# Fitting a minibinder to a viral histone-like protein

The binder covers a patch of helices and loops on a viral histone-like protein, where an exposed phenylalanine lies among charged side chains, next to a polar loop of asparagines and arginines. The binder has 81 residues and meets this surface mainly with its second and third helices.

Target sequence: MNSLVKREVNIAITPHIELIKQLLIDSLEVVKHRASTSKASHYHFLRDNAIYYRVMRATGHTAALKQIVSNDFYSKTGIEVLALYDKEQRMFKDFPTIDDRNNVITKYDFSNKHHIISNRNIRILIITDEIGTSRVEETWNMIAHNIERLFTVELVVFLG

Starting binder: MEAELRRRGERIDRLAKEFRAERTQENKDAANQALIDFFDFVVDHALPWAEESEENEEIVEEFKSKYRKLGREIADMRPQN

The two are predicted to dock like this:
Amino acid sequence: MNSLVKREVNIAITPHIELIKQLLIDSLEVVKHRASTSKASHYHFLRDNAIYYRVMRATGHTAALKQIVSNDFYSKTGIEVLALYDKEQRMFKDFPTIDDRNNVITKYDFSNKHHIISNRNIRILIITDEIGTSRVEETWNMIAHNIERLFTVELVVFLG
Amino acid sequence: MEAELRRRGERIDRLAKEFRAERTQENKDAANQALIDFFDFVVDHALPWAEESEENEEIVEEFKSKYRKLGREIADMRPQN
């Protein structure tokens, strides 16, 4: 065996996107079941059951995010998702038109323009990878300050 | 305060009953608006009152728990087109 077979290995992004979508669907059902018997406050329940999904860079988190905040995902699953960005620059880069931004919001607007989310029955709150690991406690503090207006939210996911 | 929380909750109850009876998007939006108004009242008025005593806090938490549960139930109900 004197030859080496060299091949290019590519990370398959489409199966990973489908994995994230299925994770959200299944996890929501699990936490809905847990909520039926929980005595925790809403805030503590969300925090204790939050999902921190961390994967290799360049695995399609933005592409997955675009699919899970889309009308198509909502139409097929009945699950309304809201995604949080820290600042407008990254959000506008990822979602360049206003029609693309129905289910994405900055932390500032989330805290200060709550009417934007009021009629949406948001079930899952996604913390995007723009909000880095060092900002997790700050993000939970922001969620705590807004918890009463998040009354339909049952799952928080830190994506990235 | 307790009487006002009860009045606002009863409005939600009536609109939720109407939505259960007739599953239109309009009726869902009406029930959701009543829930939103309730939780805005909680943030603006009931939480400061809850801080005045443990008895007040328990009253507010009971109302919050009830209407959070109802809000999630309404969110699960898809309207008929």

However plausible they look, all the structures and binding effects here are computed rather than measured. Each candidate is made from the best design so far, called the parent, and compared with it. Mutations are always in the binder, and target residues are identified as such.

## 1. Position 72

What does lysine in place of Arg72, on helix 3, do?

The modelled interaction gets weaker, and the parent stays. Arg72 rests against the target's Thr152 and Glu154, whereas the candidate cannot be placed reliably. Keeping the positive charge is evidently not enough, though the cause of the loss is unclear.

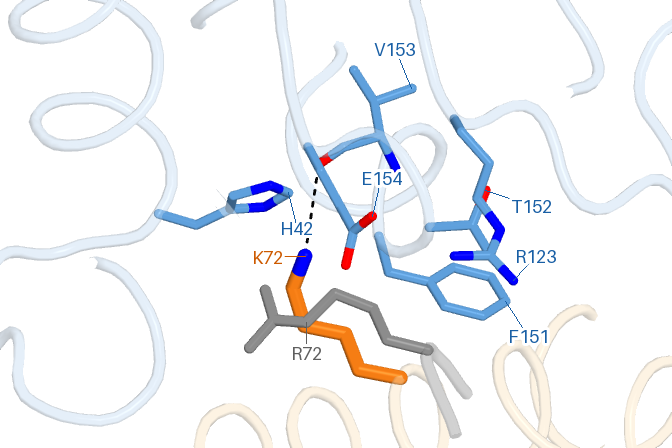
Lysine in place of Arg72 near target Thr152 and Glu154, with the old side chain gray, the new one orange and target residues blue. Each close-up shows one of several predicted models, with close polar atoms joined by dashes; only those that persist from model to model count as bonds in the text.

## 2. Positions 32 and 39

How does helix 2 take tyrosine in place of Asn32 and valine in place of Phe39?

By the model, this candidate is less likely to bind. In the parent, Asn32 hydrogen-bonds to target Asn121, and Phe39 lies against target Glu148 and Phe151. No dependable binding mode emerges for the candidate. Tyrosine may crowd the polar loop, or valine may fall short of the surface that the ring covers.

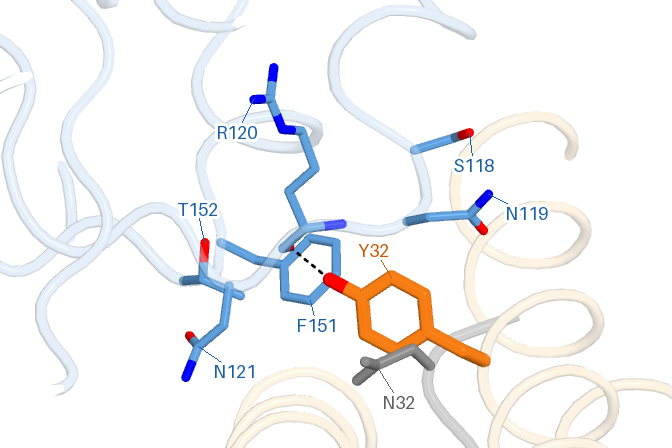
Tyrosine in place of Asn32, beside target Asn119, Arg120 and Asn121.

## 3. Positions 36 and 51

What follows from alanine in place of Ile36 and aspartate in place of Glu51, both on helix 2?

The modelled interaction gets stronger, and both mutations are carried forward. Ala36 keeps isoleucine's contacts with target Ser118 and Asn119 but gives up target Phe151, while the binder's Arg72 gains a hydrogen bond to the backbone of target Val153. Position 51 has no lasting contact in either form. A smaller residue at 36 may let the helix settle better, although neither mutation is tested alone.

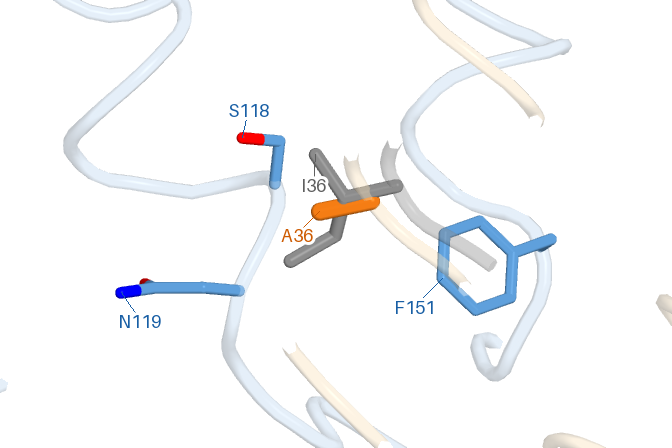
Alanine in place of Ile36, with target Ser118, Asn119 and Phe151.

## 4. Positions 35 and 68

What happens with valine in place of Leu35 on helix 2 and threonine in place of Arg68 on helix 3?

Binding becomes far less likely by the model, so the pair is dropped. Leu35 and Arg68 both touch the target's Phe151, and Arg68 also reaches its His42. The candidate's placement is uncertain. Both replacements are shorter and branch close to the backbone, so they plausibly leave the aromatic ring poorly covered.

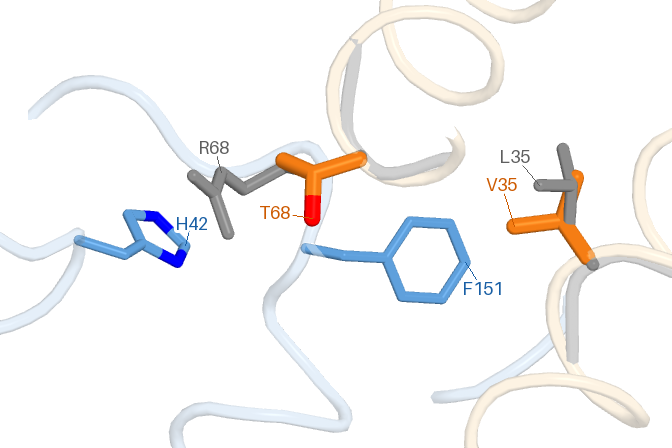
Threonine in place of Arg68 and valine in place of Leu35, overlaid on the parent's pose near target His42 and Phe151.

## 5. Position 32

How does threonine in place of Asn32, on helix 2, compare?

It strengthens the modelled interaction and joins the parent. Thr32 retains the hydrogen bond to target Asn121 and also nestles against target Asn119 and Arg120. Threonine offers a methyl group alongside its hydroxyl, which probably lets it fit the loop while still hydrogen-bonding. Here the gain belongs to a single mutation.

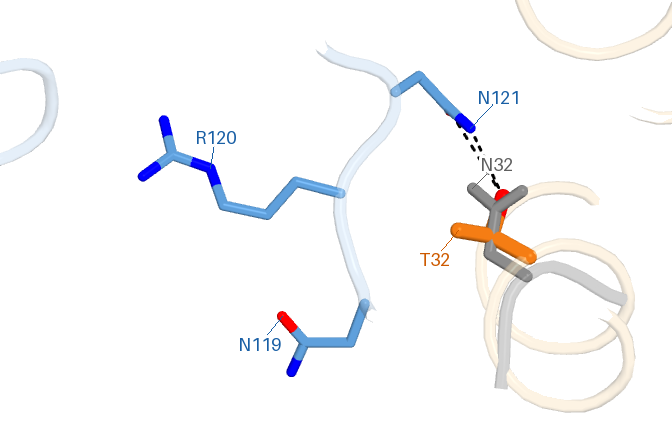
Threonine in place of Asn32, with target Asn119, Arg120 and Asn121.

## 6. Positions 40 and 44

What is the effect of histidine in place of Asp40 and glutamate in place of Asp44, a turn apart on helix 2?

The modelled interaction gets much weaker, and the parent stands. Both aspartates form salt bridges with the target's Arg149, and neither replacement holds a contact. The binder's Val43 also loses that arginine, Arg72 loses a hydrogen bond to target His42, and Gln33 takes over from Ala36 against target Asn119. Lost charge pairing is the likely cause, since histidine is mostly neutral and glutamate carries its charge farther out.

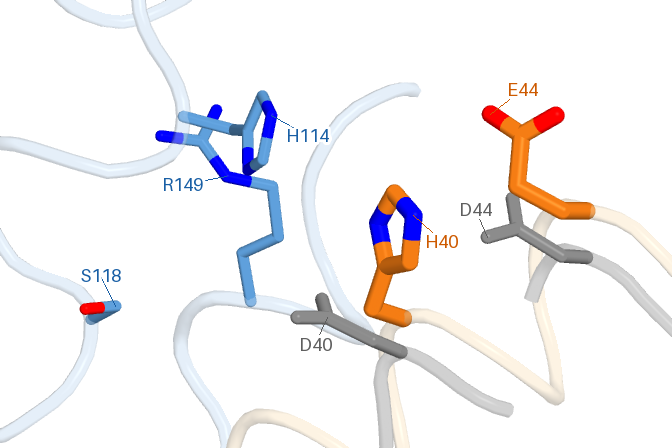
Histidine in place of Asp40 and glutamate in place of Asp44, with target His114, Ser118 and Arg149.

## 7. Positions 22 and 23

What about asparagine in place of Glu22 and lysine in place of Arg23, in the loop after helix 1?

Predicted binding is about the same, and the parent is kept. Neither position engages the target steadily, before or after. A hydrogen bond appears between the binder's Gln33 and target Asn119, with no evident benefit.

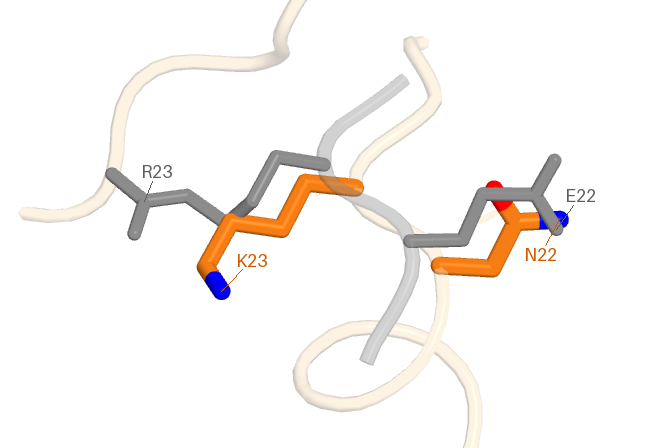
Asparagine in place of Glu22 and lysine in place of Arg23, with no target residue near enough to draw.

## 8. Positions 36 and 44

How does the binder fare with valine in place of Ala36 and glutamate in place of Asp44, on helix 2?

It is less likely to bind, by the model, and is set aside. Val36 keeps target Ser118 but trades target Asn119 for Phe151, and the binder's Thr32 now leans on target Asn121. Glu44 only grazes target His114 and Arg149, where aspartate makes a salt bridge to the arginine. Either the extra bulk at 36 or the lost bridge could be responsible.

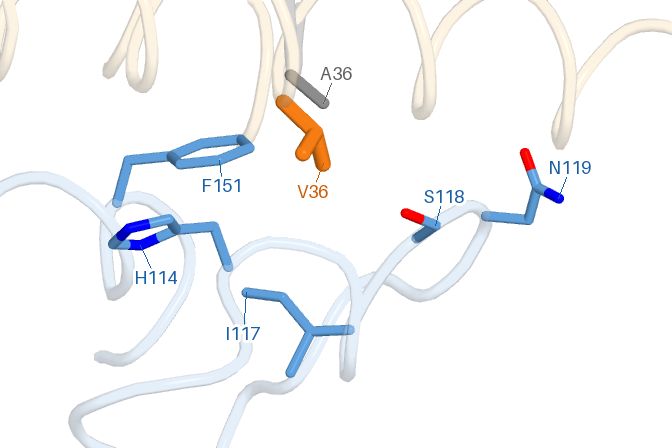
Valine in place of Ala36, near target Ser118, Asn119 and Phe151.

## 9. Positions 39 and 40

What comes of tyrosine in place of Phe39 and glutamate in place of Asp40, neighbours on helix 2?

The modelled interaction weakens greatly, leaving the parent in place. In the parent, Phe39 meets target Phe151 and Asp40 pairs with target Arg149. The candidate sits differently: Tyr39 touches target Asn141, Ala144 and His145, hydrogen-bonding to the histidine, while Glu40 lies against target His44. An added hydroxyl and a longer acid look conservative, but together they seem to spoil the original fit.

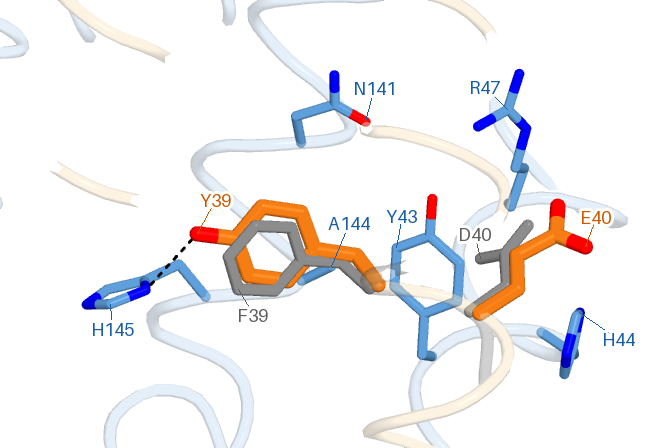
Tyrosine in place of Phe39 and glutamate in place of Asp40 near target His44, Asn141, Ala144 and His145, with the parent overlaid on the candidate's pose.

## 10. Position 17

What does glutamate in place of Lys17, on helix 1, change?

The modelled interaction is essentially unchanged, and the mutation is not kept. Neither side chain makes lasting contact with the target, which probably explains why even a charge reversal matters so little.

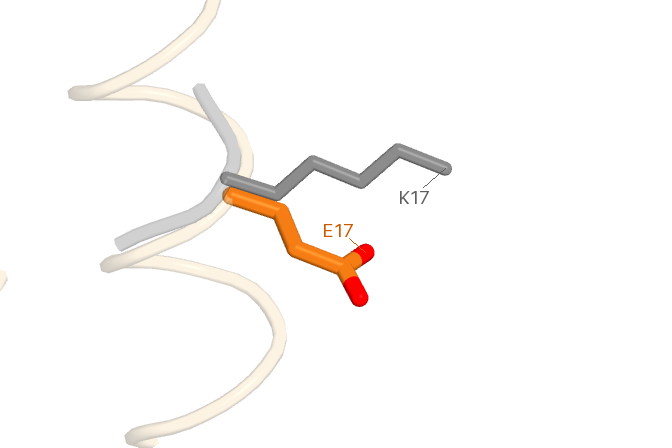
Glutamate in place of Lys17, with no target residue close enough to show.

## 11. Positions 28 and 75

What results from isoleucine in place of Lys28 on helix 2 and glycine in place of Ala75 on helix 3?

The model makes this candidate far less likely to bind, and the parent remains. Lys28 brushes target Tyr74 and Asn121, and isoleucine loses even that. Ala75 sits against target Asn121 and Arg123, which glycine scarcely reaches. The binder's Arg72 also loses its salt bridge to target Glu154. Removing alanine's methyl may cost both packing and helix stability, though Ile28 could contribute.

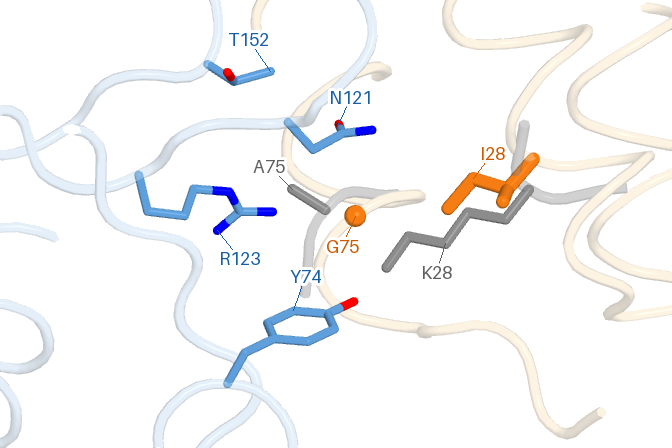
Glycine in place of Ala75 and isoleucine in place of Lys28, with target Tyr74, Asn121 and Arg123.

## 12. Positions 35 and 78

How do methionine in place of Leu35, on helix 2, and glutamine in place of Arg78, in the terminal loop, work out?

They make the modelled interaction much weaker and are discarded. Methionine touches target Phe151 as leucine does. Arg78, however, hydrogen-bonds to the backbone of target Ser75, while the shorter glutamine merely skims target Gly78. That lost bond may matter, as may methionine's greater flexibility.

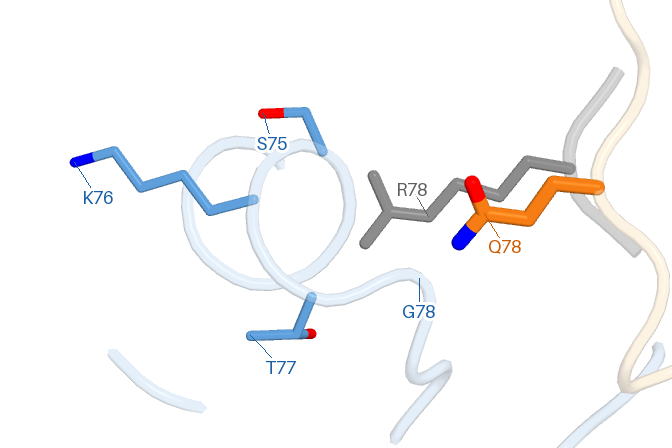
Glutamine in place of Arg78, beside target Ser75 through Gly78.

## 13. Positions 40 and 76

What happens given arginine in place of Asp40 on helix 2 and glutamine in place of Asp76 on helix 3?

Predicted binding falls sharply, and the parent is retained. Asp40 normally pairs with target Arg149, and Asp76 with target Lys32 and Arg123. The candidate finds no convincing position. Reversing one charge and neutralizing the other presumably removes attraction to both basic patches and adds repulsion at one.

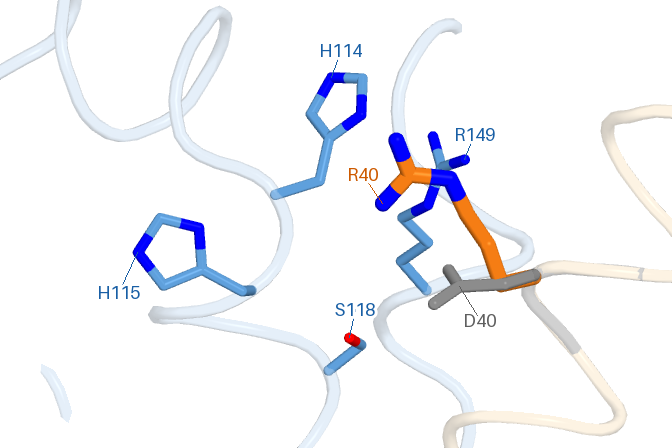
Arginine in place of Asp40, overlaid on the parent's pose near target His114, Ser118 and Arg149.

## 14. Positions 28 and 75

What do arginine in place of Lys28 on helix 2 and phenylalanine in place of Ala75 on helix 3 produce?

The result is a much weaker modelled interaction, so neither is kept. Arg28 loses lysine's faint contacts. Phe75 spreads over target Arg120, Asn121, Phe151 and Thr152 but leaves target Arg123. On helix 2, Thr32 loses target Arg120 and its hydrogen bond to target Asn121, and Ala36 loses target Ser118. Instead, Thr32 and Gln33 hydrogen-bond to target Asn119, and Leu47 reaches target Glu148. The large ring seems to make its contacts at the expense of the neighbouring helix's fit.

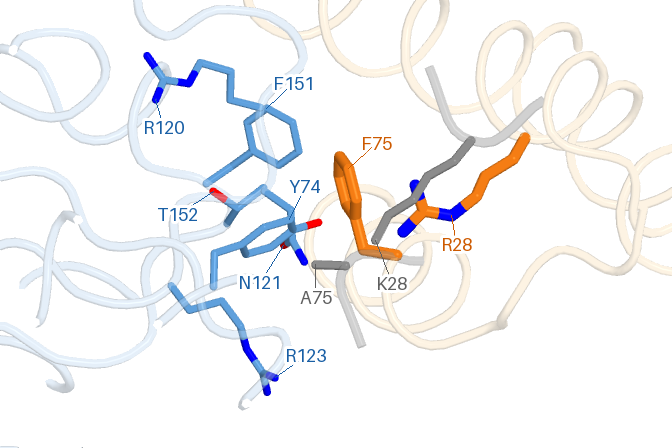
Phenylalanine in place of Ala75 and arginine in place of Lys28, with target Tyr74, Arg120, Asn121 and Phe151.

## 15. Positions 72 and 80

How does the design respond to isoleucine in place of Arg72 on helix 3 and serine in place of Gln80 in the terminal loop?

It is more likely to bind, by the model, and becomes the parent. Arg72 hydrogen-bonds to target His42 and the backbone of target Phe151, and forms a salt bridge with target Glu154. Ile72 simply rests against that glutamate, and the binder's Asp76 now lies close to the same negative charge. Position 80 has no lasting contact either way. These contacts do not explain the gain; a less flexible side chain at 72 might help, but its effect is not isolated.

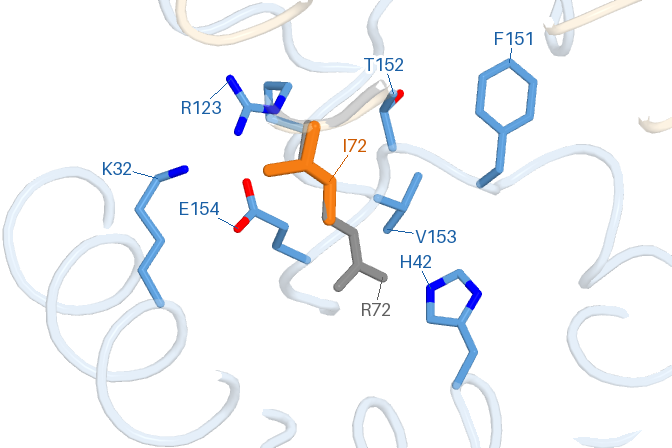
Isoleucine in place of Arg72, with target His42, Phe151 and Glu154.

## 16. Positions 39 and 75

What is the outcome of tyrosine in place of Phe39 on helix 2 and proline in place of Ala75 on helix 3?

By the model, binding is far less likely, and the parent holds. Phe39 covers target Glu148 and Phe151, and Ala75 fits against target Asn121 and Arg123; the candidate has no trustworthy placement. Proline may distort helix 3, and tyrosine's hydroxyl may be hard to accommodate.

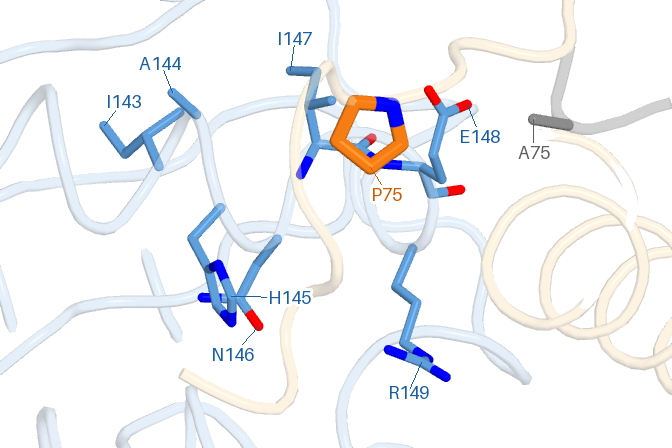
Proline in place of Ala75, overlaid on the parent's pose, with target Ile143 through Arg149.

## 17. Positions 68 and 78

What follows from tyrosine in place of Arg68 on helix 3 and serine in place of Arg78 in the terminal loop?

The modelled interaction gets weaker, so the parent stays. The binder adopts another pose, in which position 68 leaves target His42 and Phe151 for target Ser111, Met142 and His145, hydrogen-bonding to the serine. Ser78 loses arginine's hold on the target's Ser75 backbone and Gly78. The long arginines may help set the parent's orientation.

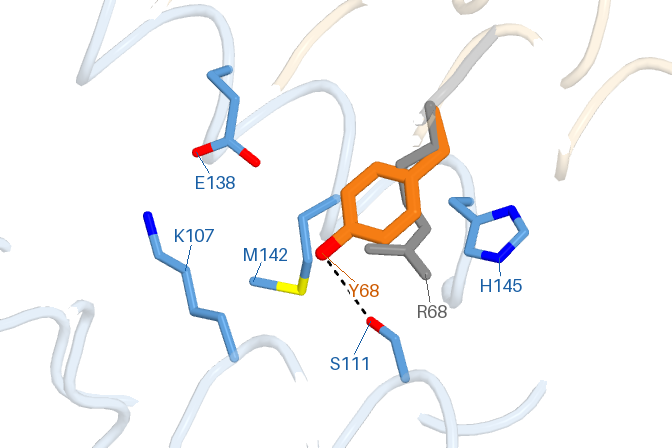
Tyrosine in place of Arg68 near target Ser111, Met142 and His145, with the parent overlaid on the candidate's pose.

## The resulting design

Candidate 15 is the best overall, with a modelled interaction far stronger than the starting binder's. It carries threonine in place of Asn32, alanine in place of Ile36, aspartate in place of Glu51, isoleucine in place of Arg72 and serine in place of Gln80.

Final binder: MEAELRRRGERIDRLAKEFRAERTQENKDAATQALADFFDFVVDHALPWADESEENEEIVEEFKSKYRKLGIEIADMRPSN

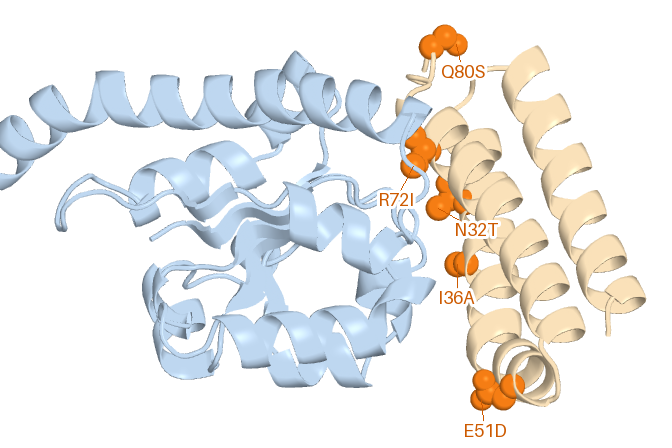
The whole final complex, with the target pale blue, the binder pale orange and side chains that differ from the start as orange spheres.

## What this target wants

The predictions favor surrounding the target's Phe151 with a hydrophobic Leu35, an aromatic Phe39 and a long Arg68. Along the target's Ser118 to Arg123, they favor compact side chains: a hydrogen-bonding threonine at binder position 32 and alanines at 36 and 75.

Around this centre, the favored design matches charges. Asp40 faces target Arg149, Asp76 faces target Lys32 and Arg123, and the untested Lys64 pairs with target Glu148. Aspartate also appears preferable to glutamate at 44. Arg78 reaches the target's backbone at Ser75, while position 72 needs no positive charge and accepts isoleucine.

The predictions argue against shortening the side chains around the target's phenylalanine, using tyrosine at 39, replacing the interface aspartates or Arg78, and putting glycine, proline or a large ring at 75. These warnings come from paired mutations, so each position's share is uncertain. Changes at 17, 22 and 23, away from the target, make little predicted difference.